# Nanobody mutations against a YmaF family protein

The target is a YmaF family protein from Clostridium: MKQSQTNKRQTHNHEFQSSVDYVKDGEGMEHSHRIAGVTGPSIKDGQSHVHKVNIFIDTSSDHYHEISGTTVPALYINGRKHVHLLMGTTTYDDGHEHNYYLTTLVEDPTTMQKDNKY

The starting nanobody, numbered sequentially along its chain, is: EVQLVESGGGLVQPGGSLRLSCAASGFTVSNAIMGWFRQAPGQEREFVALISNIGDGTDYSDSARGRFTISRDNAKNTVYLQMNSLKPEDTGVYFCAALIISSDDGSRLSLYWGQGTQVTVSS

Structure prediction before any mutation:
Amino acid sequence: MKQSQTNKRQTHNHEFQSSVDYVKDGEGMEHSHRIAGVTGPSIKDGQSHVHKVNIFIDTSSDHYHEISGTTVPALYINGRKHVHLLMGTTTYDDGHEHNYYLTTLVEDPTTMQKDNKY
Amino acid sequence: EVQLVESGGGLVQPGGSLRLSCAASGFTVSNAIMGWFRQAPGQEREFVALISNIGDGTDYSDSARGRFTISRDNAKNTVYLQMNSLKPEDTGVYFCAALIISSDDGSRLSLYWGQGTQVTVSS
């Protein structure tokens, strides 16, 4: 009997702040858009996990785009905290799209660090 | 200055093997999260493998798991991707990536890419 591998328990998510790459619009003006948001809940992926993202990015030059995607598996850093990479291409709008490559902040970035309990 | 230089790509028959190398300068690979990504024509760049700077933990995409092995040689400051049982769908440009902590509290990381090395799996 097959059971769901995804557990709906929410253990953590990640904040992210970044920008898309610069691209010229139809009038030749280079522009970018800010990216900010919070990932969805962790989703088991082998012995690690991933997160989904689906958000609007900010308005720039009278337009906006959306980004959606799934992060790469957890990337552990000092203190046993982890981040994720999210990369991709925005939706097409105003005659173009942007590439983005971002890392999330560590899980629970607004809380005092409690390494293990430290 | 951070630099990543990939090498080892080429033309190989299905079922064959290749070993990619990523020589790093400007930082120590043992202090960075290192990874391999690939991009086929007309496709988005996709994750292949990573190796953690802590404990040498590794992870792989579903398509790579069991066939590819990422490893690190700290003495040569180089990261490798051993690719076995290659398939035509593995064709693409393979990029080395380094994720380096860029703040004292560890909350920001800088992502660096190499220029890529072409892998073509074809008879």

All structures and outcomes here are computed predictions, and none comes from measurement.

## Design 1: S to P at position 110, L to D at position 111

The modeling suggests that these mutations loosen binding relative to the starting nanobody, the first incumbent. Neither molecule docks reliably, so contacts cannot explain the difference.

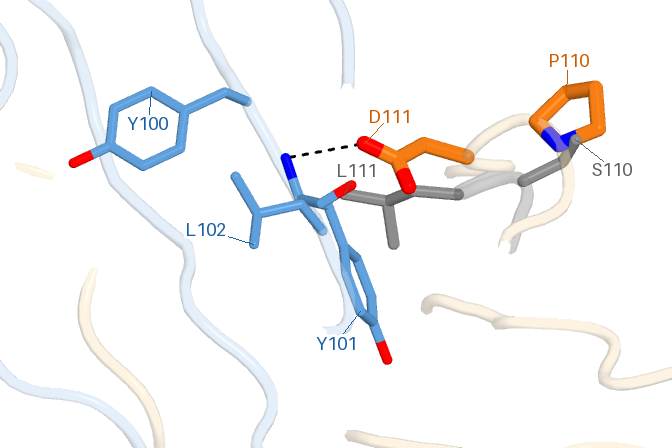
Binder S to P at 110 and L to D at 111 near target Y100, Y101 and L102, with the old binder superposed on the new pose, old side chains gray, new ones orange and target residues blue. Here and below, any dashes link polar atoms that lie close in one sampled model; the discussion ignores those that don't recur across predictions.

## Design 2: G to L at position 106, L to Y at position 111

This variant's predicted affinity is lower than the incumbent's. Both mutations enlarge side chains in the binder's CDR3 loop, but there is still no dependable complex in which to trace their effects.

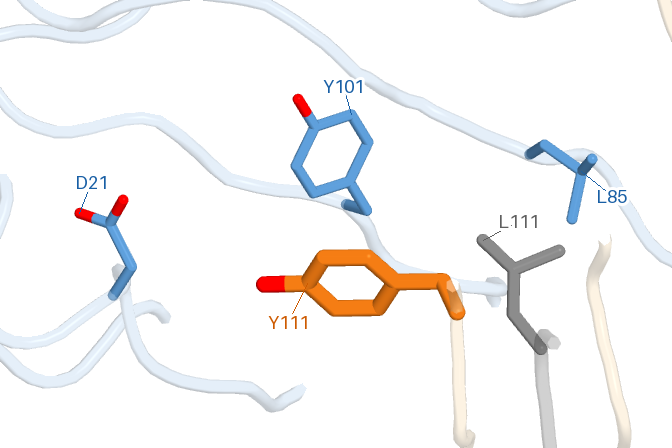
Binder L to Y at 111 with target D21, L85 and Y101.

## Design 3: I to R at position 33, N to Y at position 53

Under these mutations, computed binding is worse. CDR1 acquires a charge and CDR2 an aromatic ring, but the binder's placement remains uncertain, as does the cause of the loss.

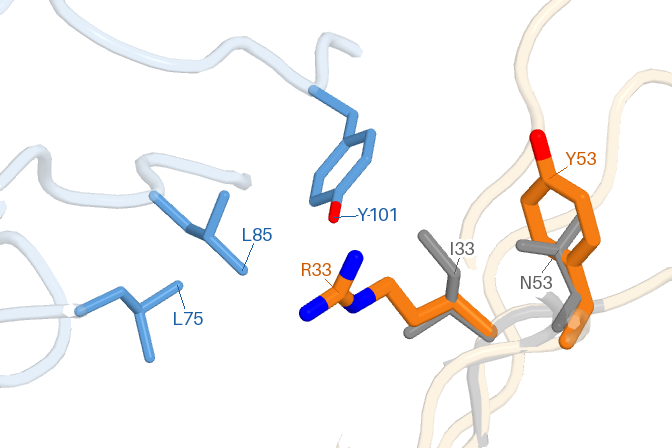
Binder I to R at 33 and N to Y at 53 near target L75, L85 and Y101, with the old binder superposed on the new pose.

## Design 4: L to V at position 50

Carrying this mutation, the nanobody is predicted to be a far stronger binder, and it becomes the incumbent. A defined complex now appears, with V50 of CDR2 resting against L75 on a target strand. Two aliphatic side chains make a natural hydrophobic pair, but leucine could offer the same chemistry, so the contact alone does not explain the size of the gain.

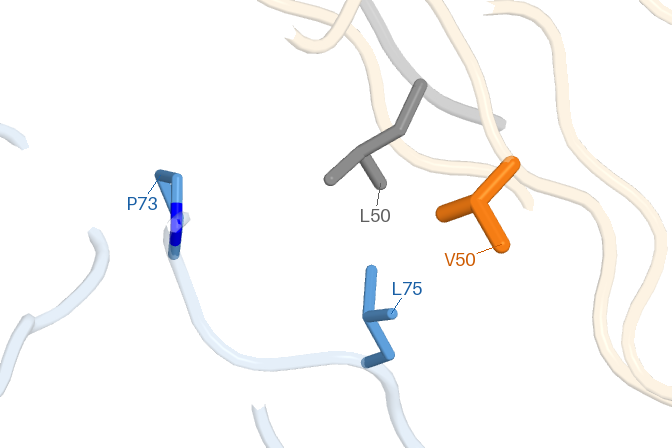
Binder L to V at 50 with target P73 and L75.

## Design 5: N to H at position 53, I to Y at position 54, S to F at position 107, R to Y at position 108

Introduced together, these mutations impair predicted binding. In CDR2, H53 contacts target I77 and hydrogen-bonds to its backbone, whereas N53 bonds to that of target N78. Binder Y54 keeps the isoleucine's contact with target N78 and adds G79.

The likelier cost lies in CDR3. Binder S107 pairs backbone to backbone with target V106, while binder R108 bonds to target Q17 and lies against L105. Of their replacements, F107 only grazes target L105 and Y108 finds no lasting partner. In the framework, E44 gains a bond to target T89, but W113 leaves target M87.

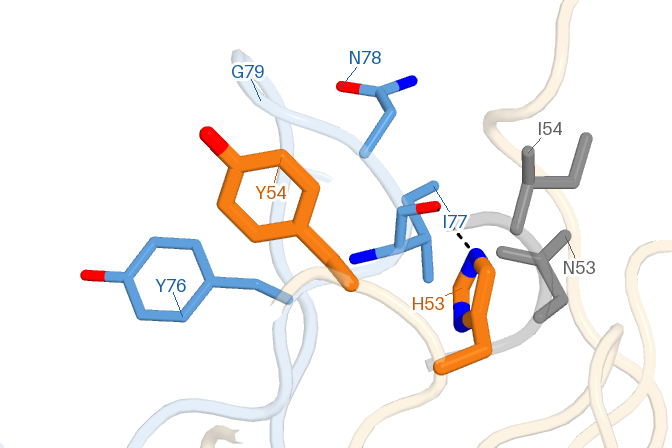
Binder N to H at 53 and I to Y at 54 with target Y76, I77, N78 and G79.

## Design 6: R to P at position 108, L to Y at position 109

The modeled complex points to looser binding than the incumbent's. Proline lacks arginine's reach and hydrogen-bond donors, and it gives up target Q17 and L105. Binder Y109 retains the leucine's contact with target I77 but not V83. Although binder F37 gains target V72, L99 loses target T103 and S107 its bond to target V106, suggesting a wider disturbance of CDR3.

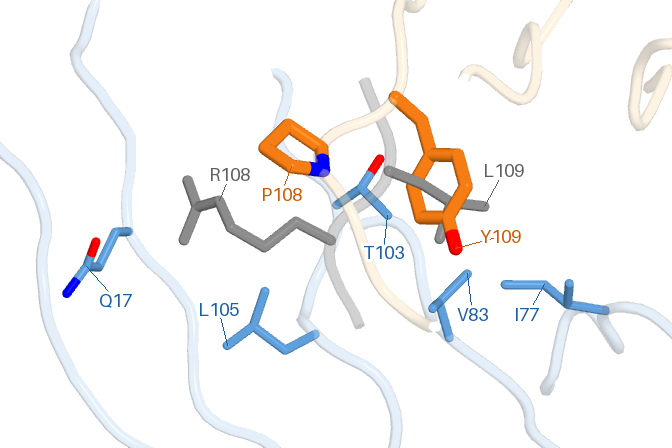
Binder R to P at 108 and L to Y at 109 with target Q17, I77, V83, T103 and L105.

## Design 7: L to Y at position 99, L to N at position 109

Computed affinity is far lower for this variant, which has no reliable docking position. In the incumbent, L99 lies against target L85 and T103, and L109 against target I77 and V83. A bulkier ring and a polar amide may fit this largely nonpolar strand surface poorly, though their effects cannot be separated.

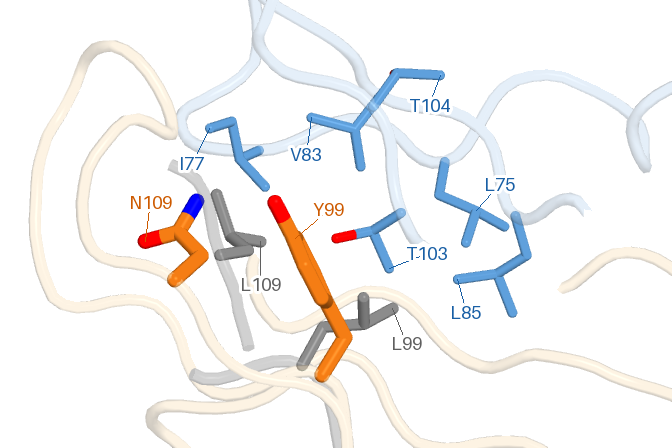
Binder L to Y at 99 and L to N at 109 with target L75, I77, V83, L85, T103 and T104.

## Design 8: D to N at position 105, S to L at position 107

With this pair, binding is expected to be worse. Binder position 105 has no persistent partner as either acid or amide. Binder L107 reaches target P109 but lacks the serine's backbone bond to target V106. Leucine has the same backbone groups, so the loss may reflect a change in how the loop sits.

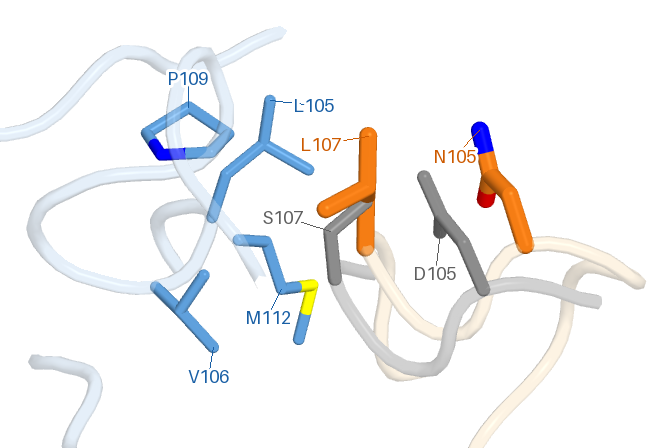
Binder D to N at 105 and S to L at 107 with target L105, V106, P109 and M112.

## Design 9: V to L at position 50, L to Y at position 109

Bearing both mutations, the nanobody is modeled as a stronger binder and replaces design 4 as the incumbent. The restored L50 contacts target L75, as valine does, but the binder shifts. Its residue 109 leaves target I77 and V83 for Y101, L102 and T103, bonding to the T103 backbone.

Binder F37, I54 and D59 gain target V72, I77 and P73, respectively, while binder R45, L99 and S107 lose their links to target Y101, T103 and V106. Both L50 and Y109 also occur in earlier, poorer designs, so their value seems to depend on the surrounding sequence and pose.

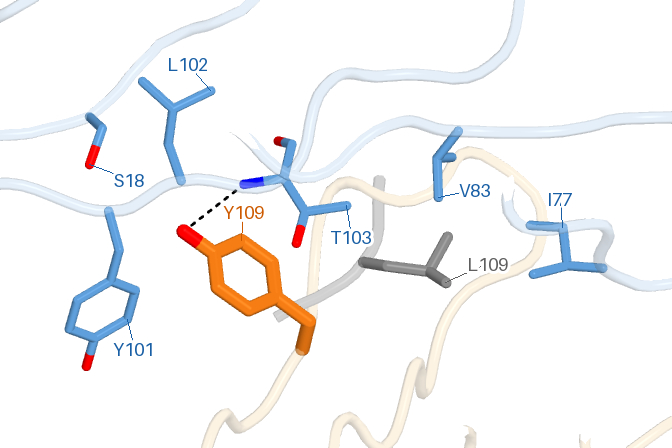
Binder L to Y at 109 with target S18, I77, V83, Y101, L102 and T103.

## Design 10: L to F at position 50, G to N at position 106

Placed in the new incumbent, these mutations greatly impair predicted binding. Binder F50 touches target V72 and L85 as well as L75, while residue 106 skims the surface both before and after. The pose moves: binder I54 and I101 lose target I77, and D59 loses target P73, although R45, L99 and S107 engage target Y101, L85 and V106. The ring may gain its contacts at its neighbors' expense, or CDR3 may miss glycine's flexibility.

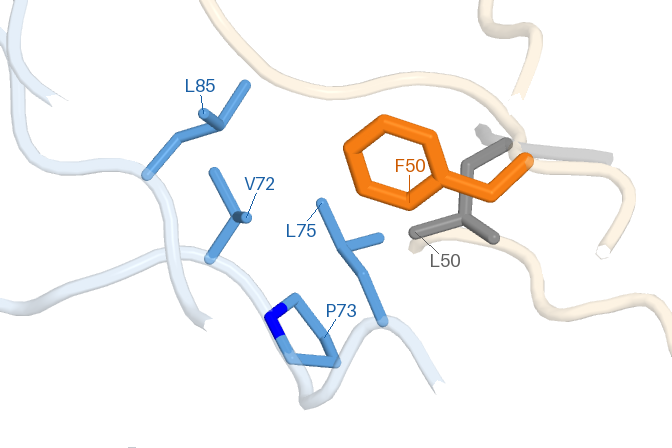
Binder L to F at 50 with target V72, P73, L75 and L85.

## Design 11: I to Y at position 33, L to W at position 111

The modeled complex suggests much looser binding. Binder Y33 keeps the isoleucine's contact with target L75, adds I77 and bonds to the Y76 backbone. Binder W111 trades the leucine's contact with target Y101 for L85 and a hydrogen bond to T103, and framework E44 meets target T89. These apparently favorable contacts do not account for the large drop.

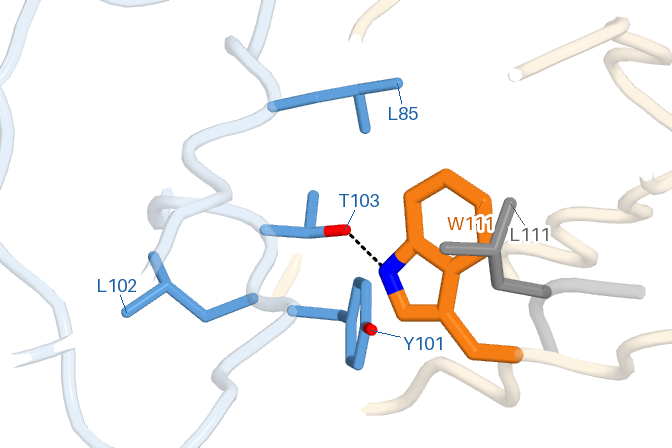
Binder L to W at 111 with target L85, Y101, L102 and T103.

## Design 12: N to D at position 31, L to Y at position 50, G to A at position 57, L to V at position 111

Predicted affinity is higher for this variant, making it the incumbent. Binder positions 31 and 57 have no steady contacts before or after. Binder Y50 keeps target L75 and adds a hydrogen bond to the Y76 backbone, plausibly because tyrosine combines a nonpolar face with a polar tip. Binder V111 touches target L85 in addition to Y101.

As the pose adjusts, binder R45, S107 and R108 recover target Y101, V106 and Q17, and binder D62 no longer sits near the like charge of target D45. Binder D59 and I101 lose target P73 and I77. No single mutation can be credited with the gain.

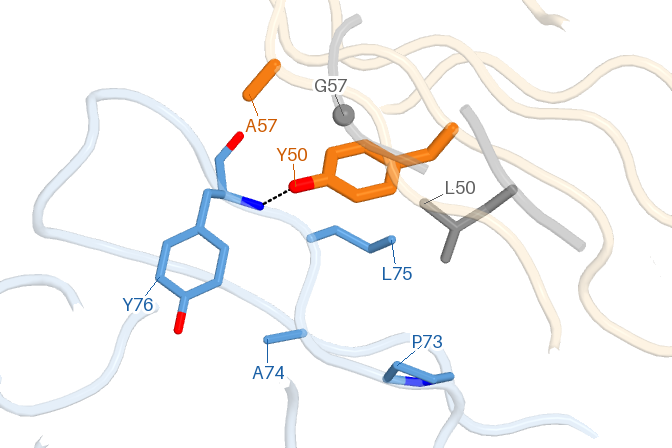
Binder L to Y at 50 and G to A at 57 with target P73, A74, L75 and Y76.

## Design 13: R to W at position 108, Y to L at position 109

Under these mutations, computed binding is better, and both are carried forward. Binder W108 forfeits arginine's hydrogen bond to target Q17 but lays its broad ring against Q17 and L105. Binder residue 109 moves from target I77, its partner in design 12, to V83. Elsewhere, binder I33 gains target Y76, and binder N53 bonds to both the backbone and side chain of target N78. The benefit may therefore be spread across the CDR loops.

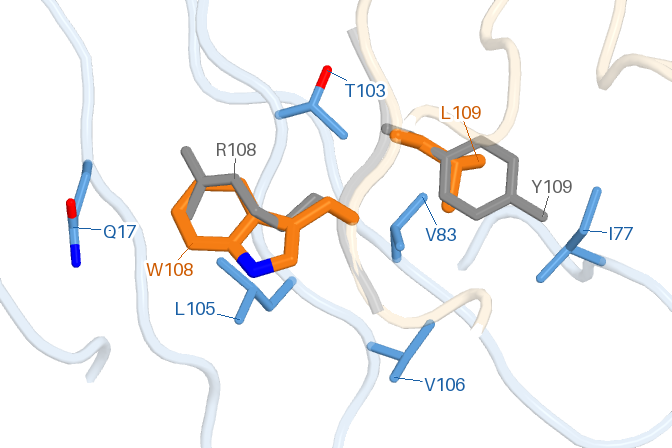
Binder R to W at 108 and Y to L at 109 with target Q17, I77, V83, T103, L105 and V106.

## Design 14: Y to R at position 50, N to S at position 53

Carrying this pair, the nanobody is predicted to bind far more weakly and cannot be placed with confidence. The incumbent's Y50 and N53 grip the target from L75 to N78 through packing and hydrogen bonds. Arginine would bring a charge beside target L75, and serine may be too short to replace the amide.

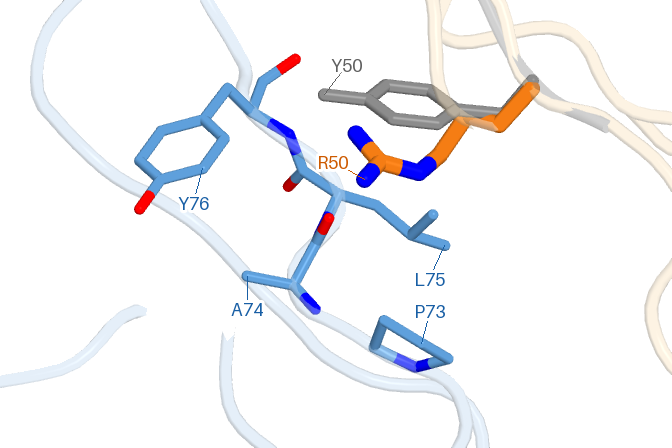
Binder Y to R at 50 near target P73, A74, L75 and Y76, with the variant superposed on the earlier pose.

## Design 15: I to Y at position 33, Y to A at position 50

These mutations severely impair modeled binding, leaving no well-defined complex. In the incumbent, I33 covers target L75, Y76 and I77, while Y50 contacts target L75 and bonds to the Y76 backbone. Alanine removes both ring and hydroxyl, and a tyrosine at binder position 33 apparently cannot compensate or is itself a poor fit.

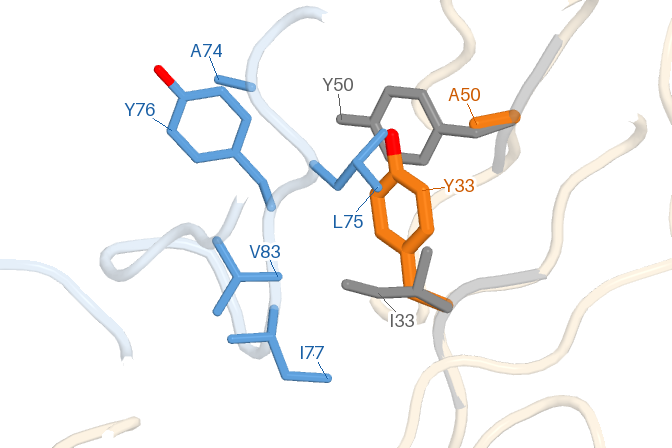
Binder I to Y at 33 and Y to A at 50 near target A74, L75, Y76, I77 and V83, with the variant superposed on the earlier pose.

## Design 16: I to R at position 33, W to H at position 108

The modeling indicates far looser binding than the incumbent's, with no trustworthy pose. Binder R33 would put a charge where isoleucine meets target L75, Y76 and I77, and binder H108 offers less surface than tryptophan to target Q17 and L105. Either could contribute.

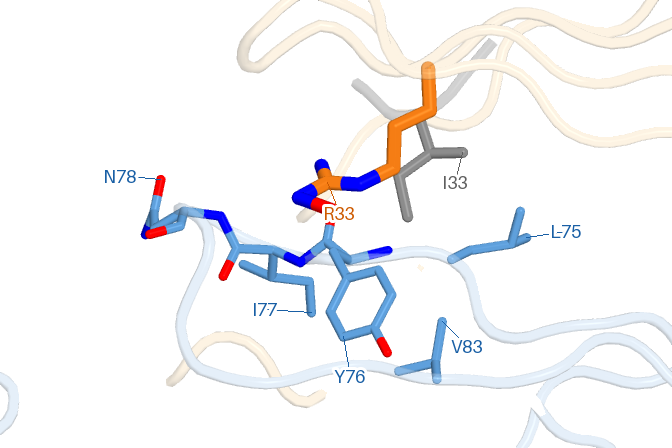
Binder I to R at 33 with target L75, Y76, I77, N78 and V83.

## The highest-ranked design

Design 13 ranks best, with a confidently modeled interface and far stronger predicted binding than the start. It differs from the start by N to D at position 31, L to Y at 50, G to A at 57, R to W at 108 and L to V at 111.

Its sequence is: EVQLVESGGGLVQPGGSLRLSCAASGFTVSDAIMGWFRQAPGQEREFVAYISNIGDATDYSDSARGRFTISRDNAKNTVYLQMNSLKPEDTGVYFCAALIISSDDGSWLSVYWGQGTQVTVSS

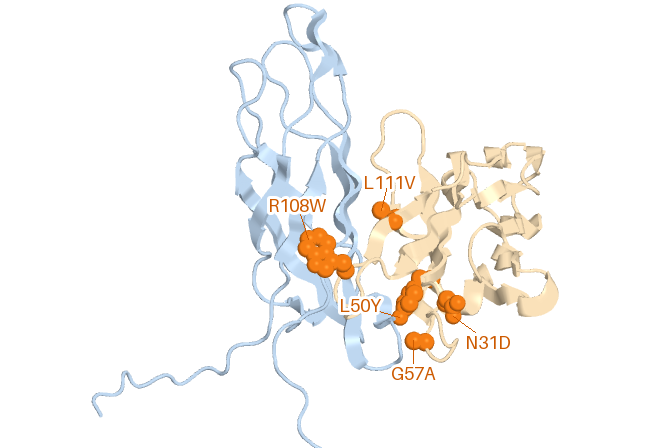
The whole complex, with the target pale blue, the binder pale orange and side chains that differ from the start as orange spheres.

## What this target wants from a binder

The predictions favor aliphatic side chains at binder positions 33, 99, 101, 109 and 111, covering the target's hydrophobic L75, I77, V83 and L85. Framework F37, R45 and W113 extend this cover to target M87 and Y101, framework F47 meets target V72 and P73, and a large side chain at binder position 108 spans target Q17 and L105. They also favor hydrogen bonds, often to backbone, from binder Y50, N53, S107 and E44 to target Y76, N78, V106 and T89, respectively.

The predictions disfavor designs with arginine or tyrosine at binder position 33; arginine, alanine or phenylalanine at 50; proline, tyrosine or histidine at 108; aspartate or a large aromatic at 111; or replacements for L99, G106, N53 or S107. Each of these occurs alongside other mutations, so they are cautions rather than isolated effects.